A histidine sits near the start of the last helix of ribosome-binding factor A from Gammaproteobacteria, the target of this design. On one side of it lie strands bearing charged and aromatic side chains, and on the other the helix continues with a row of hydrophobic ones.

Target sequence: MGNDFSINSRVESKIHRIISETIIHDIKDPRLRNVSINEVKLSSDLGHAKIYCSSLNSSLGTSTELINLISKASGIFKKNIGKRVSLKKIPQLKFIFDEHEQYANQLTVLIDSAIENDSKK

The starting design was an 86-residue minibinder with two helices.

Starting sequence: SLLKKLRKLRKRELKARSALRDAMEELQEARLELMKARAKGPKAAKKIKALEKEVKRLEKKAERKKAKLVAEMAIIMKHIAAHMAQ

Backbone model:
Amino acid sequence: MGNDFSINSRVESKIHRIISETIIHDIKDPRLRNVSINEVKLSSDLGHAKIYCSSLNSSLGTSTELINLISKASGIFKKNIGKRVSLKKIPQLKFIFDEHEQYANQLTVLIDSAIENDSKK
Amino acid sequence: SLLKKLRKLRKRELKARSALRDAMEELQEARLELMKARAKGPKAAKKIKALEKEVKRLEKKAERKKAKLVAEMAIIMKHIAAHMAQ
């Protein structure tokens, strides 16, 4: 009976939204305001979350510096998660920066548009 | 049909994307360790040299995975373009 994947998916979606909103509303560091959250992957025991992210601003030095900065803000993210998600414990957050995720997401939009256009025929 | 072709190609693209994601995570971990070692200064010189070599190896691995992903995406875009030309 492993962990319920549909429960994880709902929690992943909530965490995704909360982190994205926190960046917009609560993060004061302008270097972090262009960070986009692409995906949240929760471990099966709900103790760890991998946060896949990207940034439109590549001039922040290296992605390593950006990840270090956003990781230092983990407290704010965890606080907001705790307020809005009913979990026995707040997962540890690991931010993973992959600029190529942005390109792949653009392809997803193209595929969905092509499928929608085909269905109208 | 376009839908059937795109579903098959999408599975290939997702596999290539997952491989690149794993490679990028590995590279990020090595780069963070290198940054931490450099912050300790000259007493970590041997560790810094070892980590620089590891980062270079992982960068080459990630470039191979990126090339595979770009190739798979190009194939998908070619099929979409051919469909829209009809």

Computation, not measurement, supplied every structure and every verdict on whether binding grew, fell or held steady. Each variant introduced mutations into the working design, the best binder so far, and was compared with it.

## Variant 1: K66Y

K66Y was expected to leave affinity about the same. It replaced a flexible, charged side chain on binder helix 2 with an aromatic one. Neither the starting design nor the variant could be placed reliably on the target, so there were no contacts to compare, and the mutation was dropped.

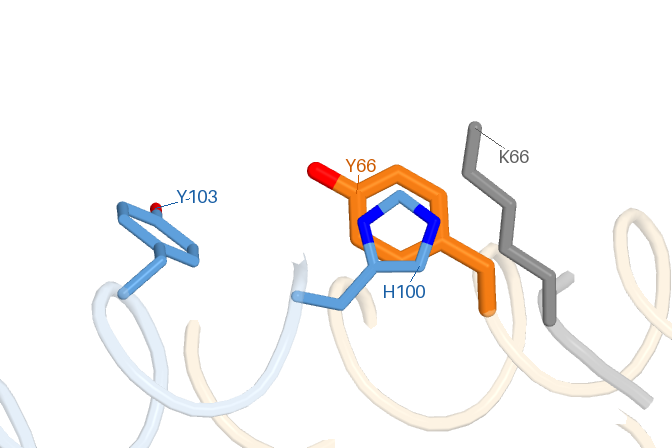
K66Y is shown with target H100 and Y103, with the old side chain in gray, the new one in orange and target residues in blue. These views use one predicted model apiece and draw its polar contacts as dashes; some don't hold up in repeat predictions, and the text doesn't count them.

## Variant 2: R21L + M73H

No appreciable change in affinity was predicted for R21L + M73H. Binder helix 1 lost a positive charge and helix 2 gained a polar ring, but the binding mode remained uncertain. The starting design stayed in place.

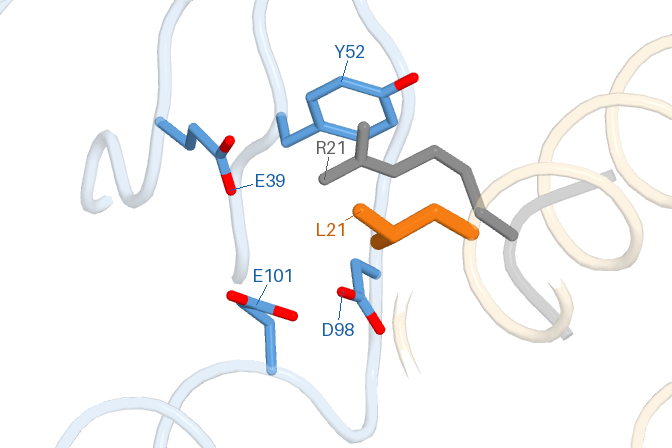
R21L is shown with target E39, Y52, D98 and E101.

## Variant 3: L6A + R31M

With L6A + R31M, expected affinity held roughly steady. Both mutations lay on binder helix 1, one shortening a hydrophobic side chain and the other removing a charge. No dependable model of the complex emerged, and neither was kept.

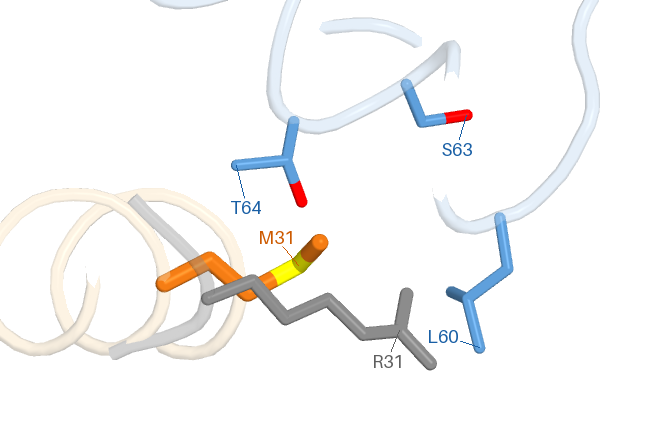
R31M appears alongside target L60, S63 and T64.

## Variant 4: K66Q

K66Q was expected to make little difference to affinity. A neutral amide at this helix 2 position did no more than tyrosine to settle the binder on the target, so lysine remained.

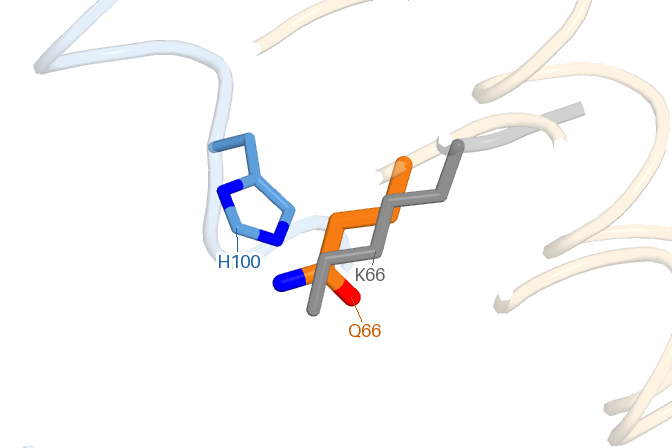
K66Q is drawn with target H100.

## Variant 5: E13Q + H83K

The pair E13Q + H83K left predicted affinity essentially unchanged. Removing an acid from helix 1 and adding a lysine to helix 2 made the binder more positive, but its placement was still too uncertain to interpret. Both mutations were set aside.

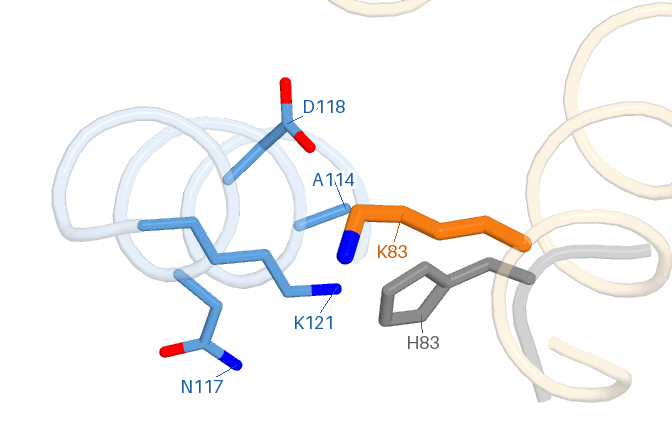
H83K is shown with target A114, N117, D118 and K121, with the old binder superimposed on the new pose.

## Variant 6: L2F + L69H

L2F + L69H was expected to enhance affinity greatly. The binder now took up a well-defined position. Its F2, at the start of helix 1, lay against target A114 and D118, while its H69, on helix 2, rested on target H100 and hydrogen-bonded to it.

These contacts may have anchored the binder at both ends of the target's last helix, although the share of each mutation could not be separated. The variant became the working design.

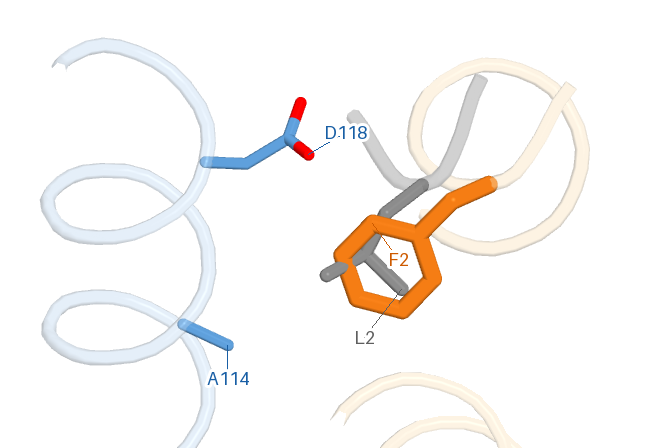
L2F is shown with target A114 and D118.

## Variant 7: E29D

A large enhancement of affinity was predicted for E29D. On binder helix 1, glutamate had both leaned against target K94 and formed a salt bridge with it. Aspartate, one methylene shorter, kept only the salt bridge.

Elsewhere, binder R17 traded hydrogen bonds to target T108 and the A104 backbone for a salt bridge with target E101. Binder M84 gained contact with target A114, and binder R31 left target T64. The shorter acid may have let the binder seat differently, but the local contacts did not explain so large an effect. E29D was carried forward.

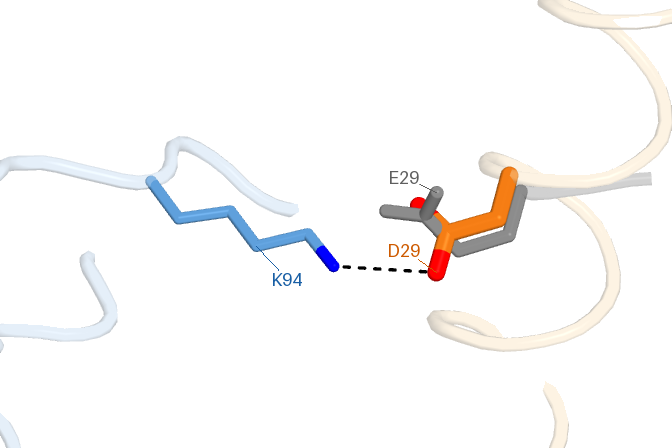
E29D is drawn with target K94.

## Variant 8: R10F + R21S

R10F + R21S was expected to reduce affinity sharply. On binder helix 1, R10 had touched target I111 and paired with D112, whereas phenylalanine offered only packing against target T108 and I111. Binder R21 had formed salt bridges with target E39 and E101 and rested on Y52, while serine merely grazed target Y52 and D98.

Binder R17 also gave up its salt bridge and returned to its earlier hydrogen bonds. The loss of charge pairing on an acidic surface probably drove the decline, and both arginines were retained.

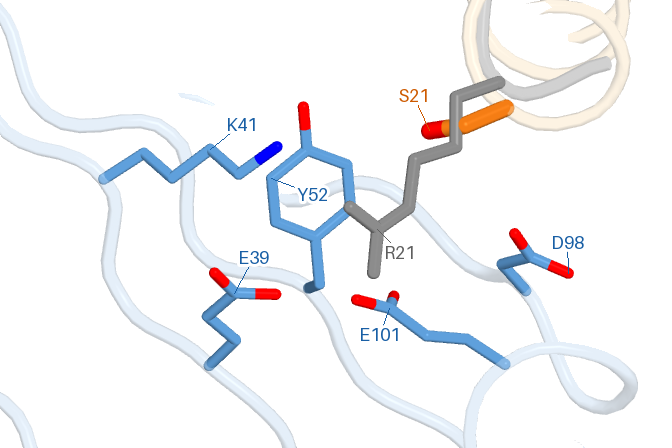
R21S appears with target E39, K41, Y52, D98 and E101.

## Variant 9: H69F

H69F reduced predicted affinity. The phenylalanine on binder helix 2 met target A104 but lost the histidine's hydrogen bond and packing with target H100. Since both side chains are aromatic, the comparison suggested that histidine's hydrogen-bonding nitrogens mattered here. The working design kept H69.

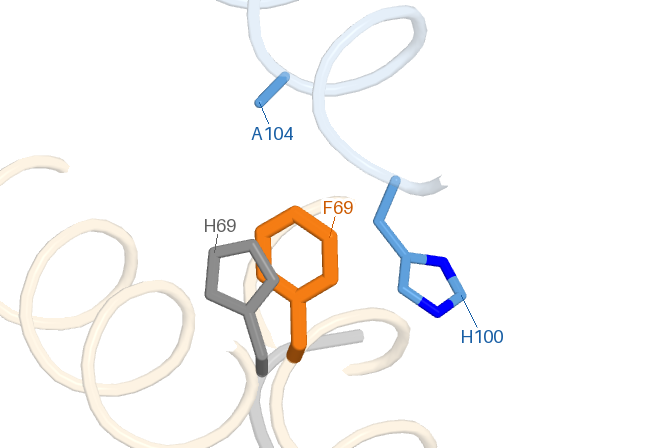
H69F is shown with target H100 and A104.

## Variant 10: V70F

Affinity was expected to stay about level with V70F. Valine on binder helix 2 had only brushed target H100, whereas phenylalanine lay against both H100 and Y103. However, binder R17 lost its salt bridge with target E101, which may have offset the added packing. The mutation was not adopted.

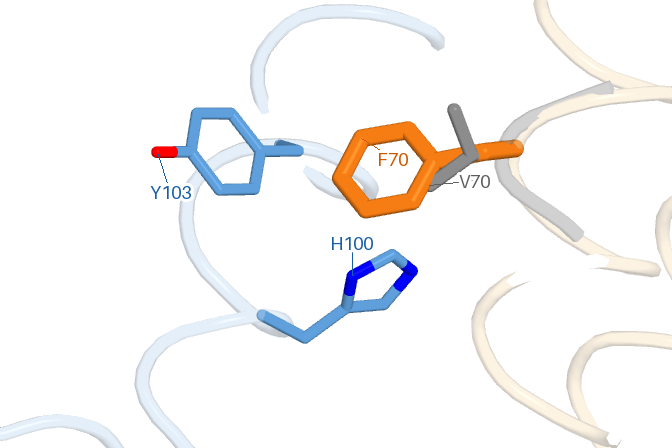
V70F is drawn with target H100 and Y103.

## Variant 11: R17Y + M84E

Together, R17Y + M84E were expected to enhance affinity. On binder helix 1, tyrosine gave up arginine's salt bridge with target E101 but kept contact with A104, lay against D98 and H100, and hydrogen-bonded to D98. Near the end of binder helix 2, glutamate only skimmed target A114 and N117, where methionine had packed against A114.

Binder R21 gained a salt bridge with target D98, binder L32 shifted from target I67 to N68, and binder E25 lost its packing against target K50. Tyrosine's ring and hydroxyl plausibly suited this partly polar patch, though neither mutation was tested alone. Both entered the working design.

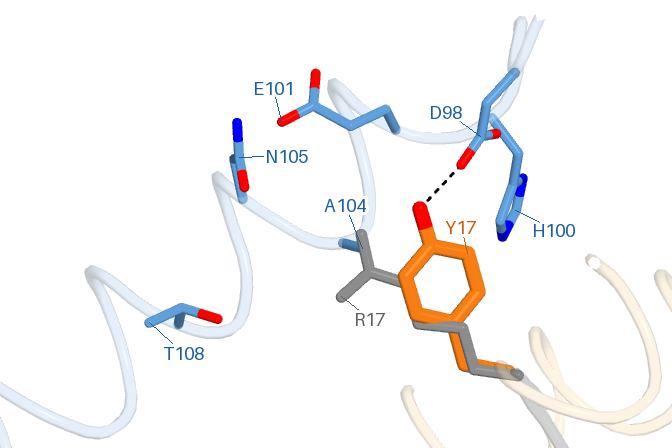
R17Y is shown with target D98, H100, E101, A104, N105 and T108.

## Variant 12: L32R + M35R

A reduction in affinity was expected from L32R + M35R. Toward the end of binder helix 1, L32 had rested on target N68, and M35 on target T64 and N68. Binder R35 kept the N68 contact and added a hydrogen bond, but R32 brought its positive charge close to target K94.

Binder Q28 also lost its hydrogen bond to the backbone of target F95. That loss and the likely repulsion may have outweighed the new contacts, and the pair was discarded.

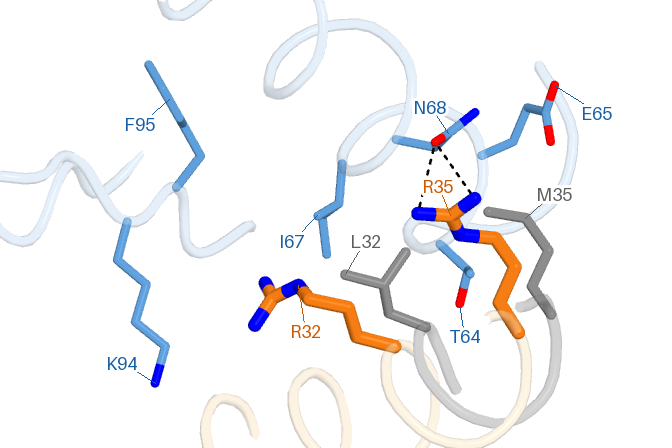
L32R + M35R appears with target T64, E65, I67, N68, K94 and F95.

## Variant 13: F2N

F2N was predicted to reduce affinity. Where phenylalanine had covered target A114 and D118, the smaller, polar asparagine scarcely reached D118. Binder L6 also parted from target I115, and binder H83 lost a hydrogen bond to target D118. A bulky ring at the start of helix 1 therefore seemed to steady neighboring contacts too, and F2 stayed.

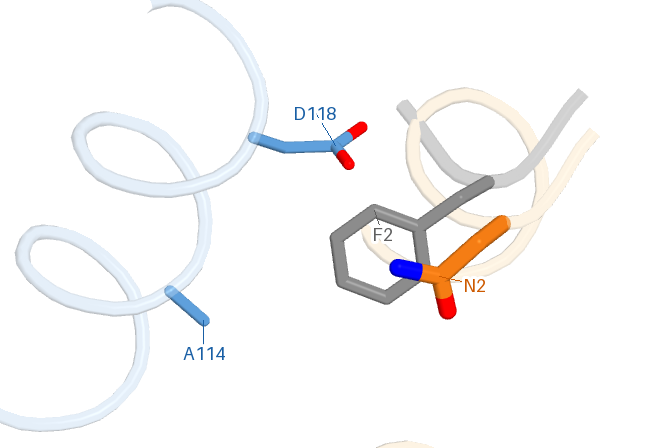
F2N is drawn with target A114 and D118.

## Variant 14: E25K + M73R

For E25K + M73R, the expected reduction in affinity was severe. On binder helix 1, E25 had formed salt bridges with target K50 and K94, and on helix 2, M73 had nestled against target Y103 and L107. The variant could no longer be positioned with confidence.

Reversing a charge beside two lysines and putting a charge on a hydrophobic patch were both plausible causes. Neither mutation was kept.

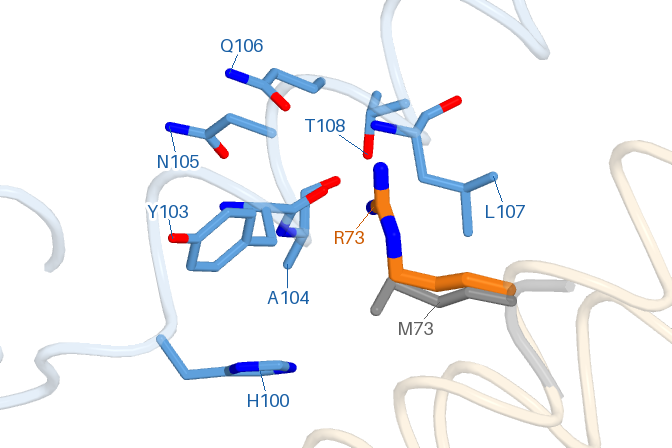
M73R is shown with target H100 and Y103 through T108, with the variant superimposed on the earlier design's pose.

## Variant 15: R10L

R10L was expected to reduce affinity substantially. In the working design, this helix 1 arginine hydrogen-bonded to target T108 and lay along T108 and I111. Leucine retained only the I111 contact, and binder L3, Y17 and M24 each lost some packing.

The position appeared to favor a long side chain with a polar tip, consistent with the earlier variant containing R10F. Arginine was retained.

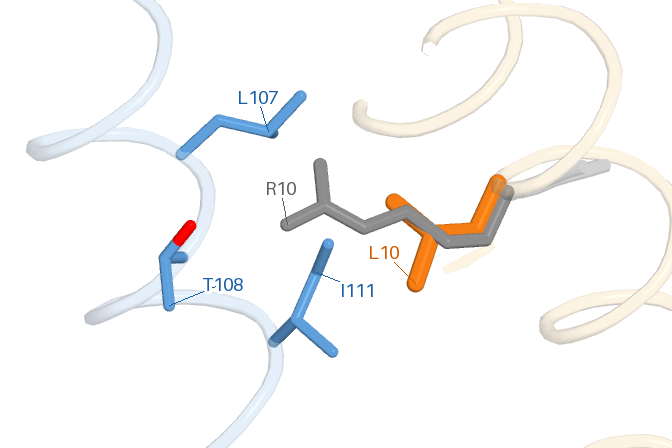
R10L appears with target L107, T108 and I111.

## Variant 16: M24K + E84F

M24K + E84F reduced the expected affinity. Methionine on binder helix 1 had rested against target D98, which lysine hardly touched despite its complementary charge. On binder helix 2, phenylalanine replaced glutamate's glancing contacts with packing against target A114, N117, D118 and K121.

Meanwhile, binder F2, L6 and Y17 lost their packing against target A114, I115 and D98, respectively. The new ring may have displaced existing contacts, though M24K could equally have been responsible. The working design was left unchanged.

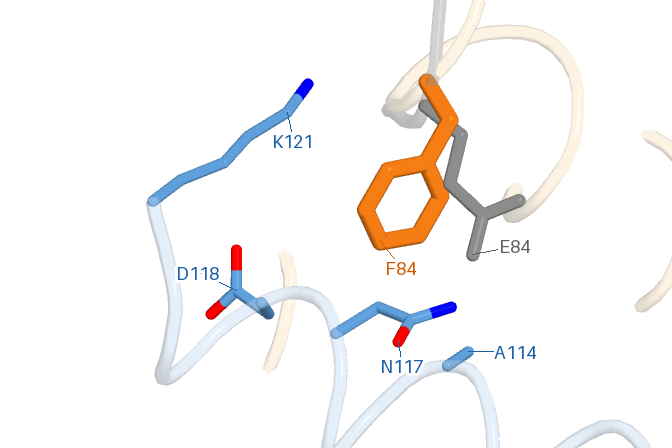
E84F is shown with target A114, N117, D118 and K121.

## The design and its target

The best design was variant 11, which carried L2F + R17Y + E29D + L69H + M84E relative to the start. Together these mutations were expected to enhance affinity greatly, and the interface was modelled with confidence.

Final sequence: SFLKKLRKLRKRELKAYSALRDAMEELQDARLELMKARAKGPKAAKKIKALEKEVKRLEKKAERKKAKHVAEMAIIMKHIAAHEAQ

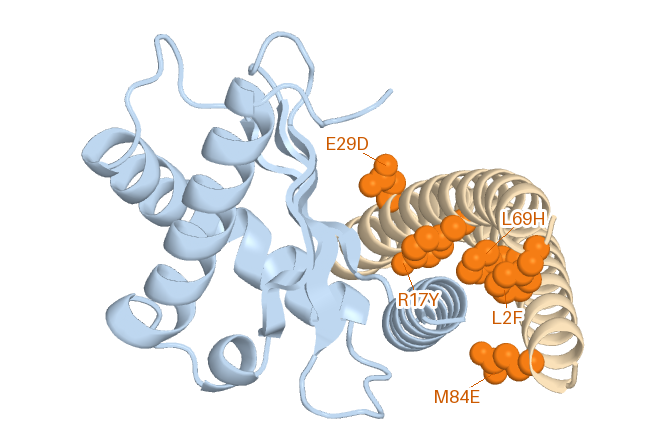
The whole final complex is shown with the target in pale blue, the binder in pale orange and side chains that differ from the start as orange spheres.

The predictions favored a binder that covered the target's last helix with hydrophobic side chains. Binder F2 supplied a large ring against target A114 and D118, while binder L3, L6, M73, I76, M77 and I80 lined the stretch from target Y103 to I115. Beside that strip, the preferred side chains could also form hydrogen bonds: binder R10 with target T108, binder H69 with target H100, and binder Y17 with target D98.

Across the target's strands, the models favored complementary charge. Binder R21 paired with target E39 and the loop residue D98, binder E25 with target K50 and K94, and binder D29 with K94, where the shorter acid was strongly preferred. Binder Q28 added hydrogen bonds to the backbone of target F95 and F97.

The predictions argued against purely hydrophobic replacements at binder positions 10 and 69, and against a small polar residue at position 2. Less directly, paired mutations cautioned against shortening binder R21 or placing positive charges near the target's lysines or its Y103 and L107 patch. Added aromatic packing at binder positions 70 and 84 brought no predicted benefit in variants that lost established contacts elsewhere.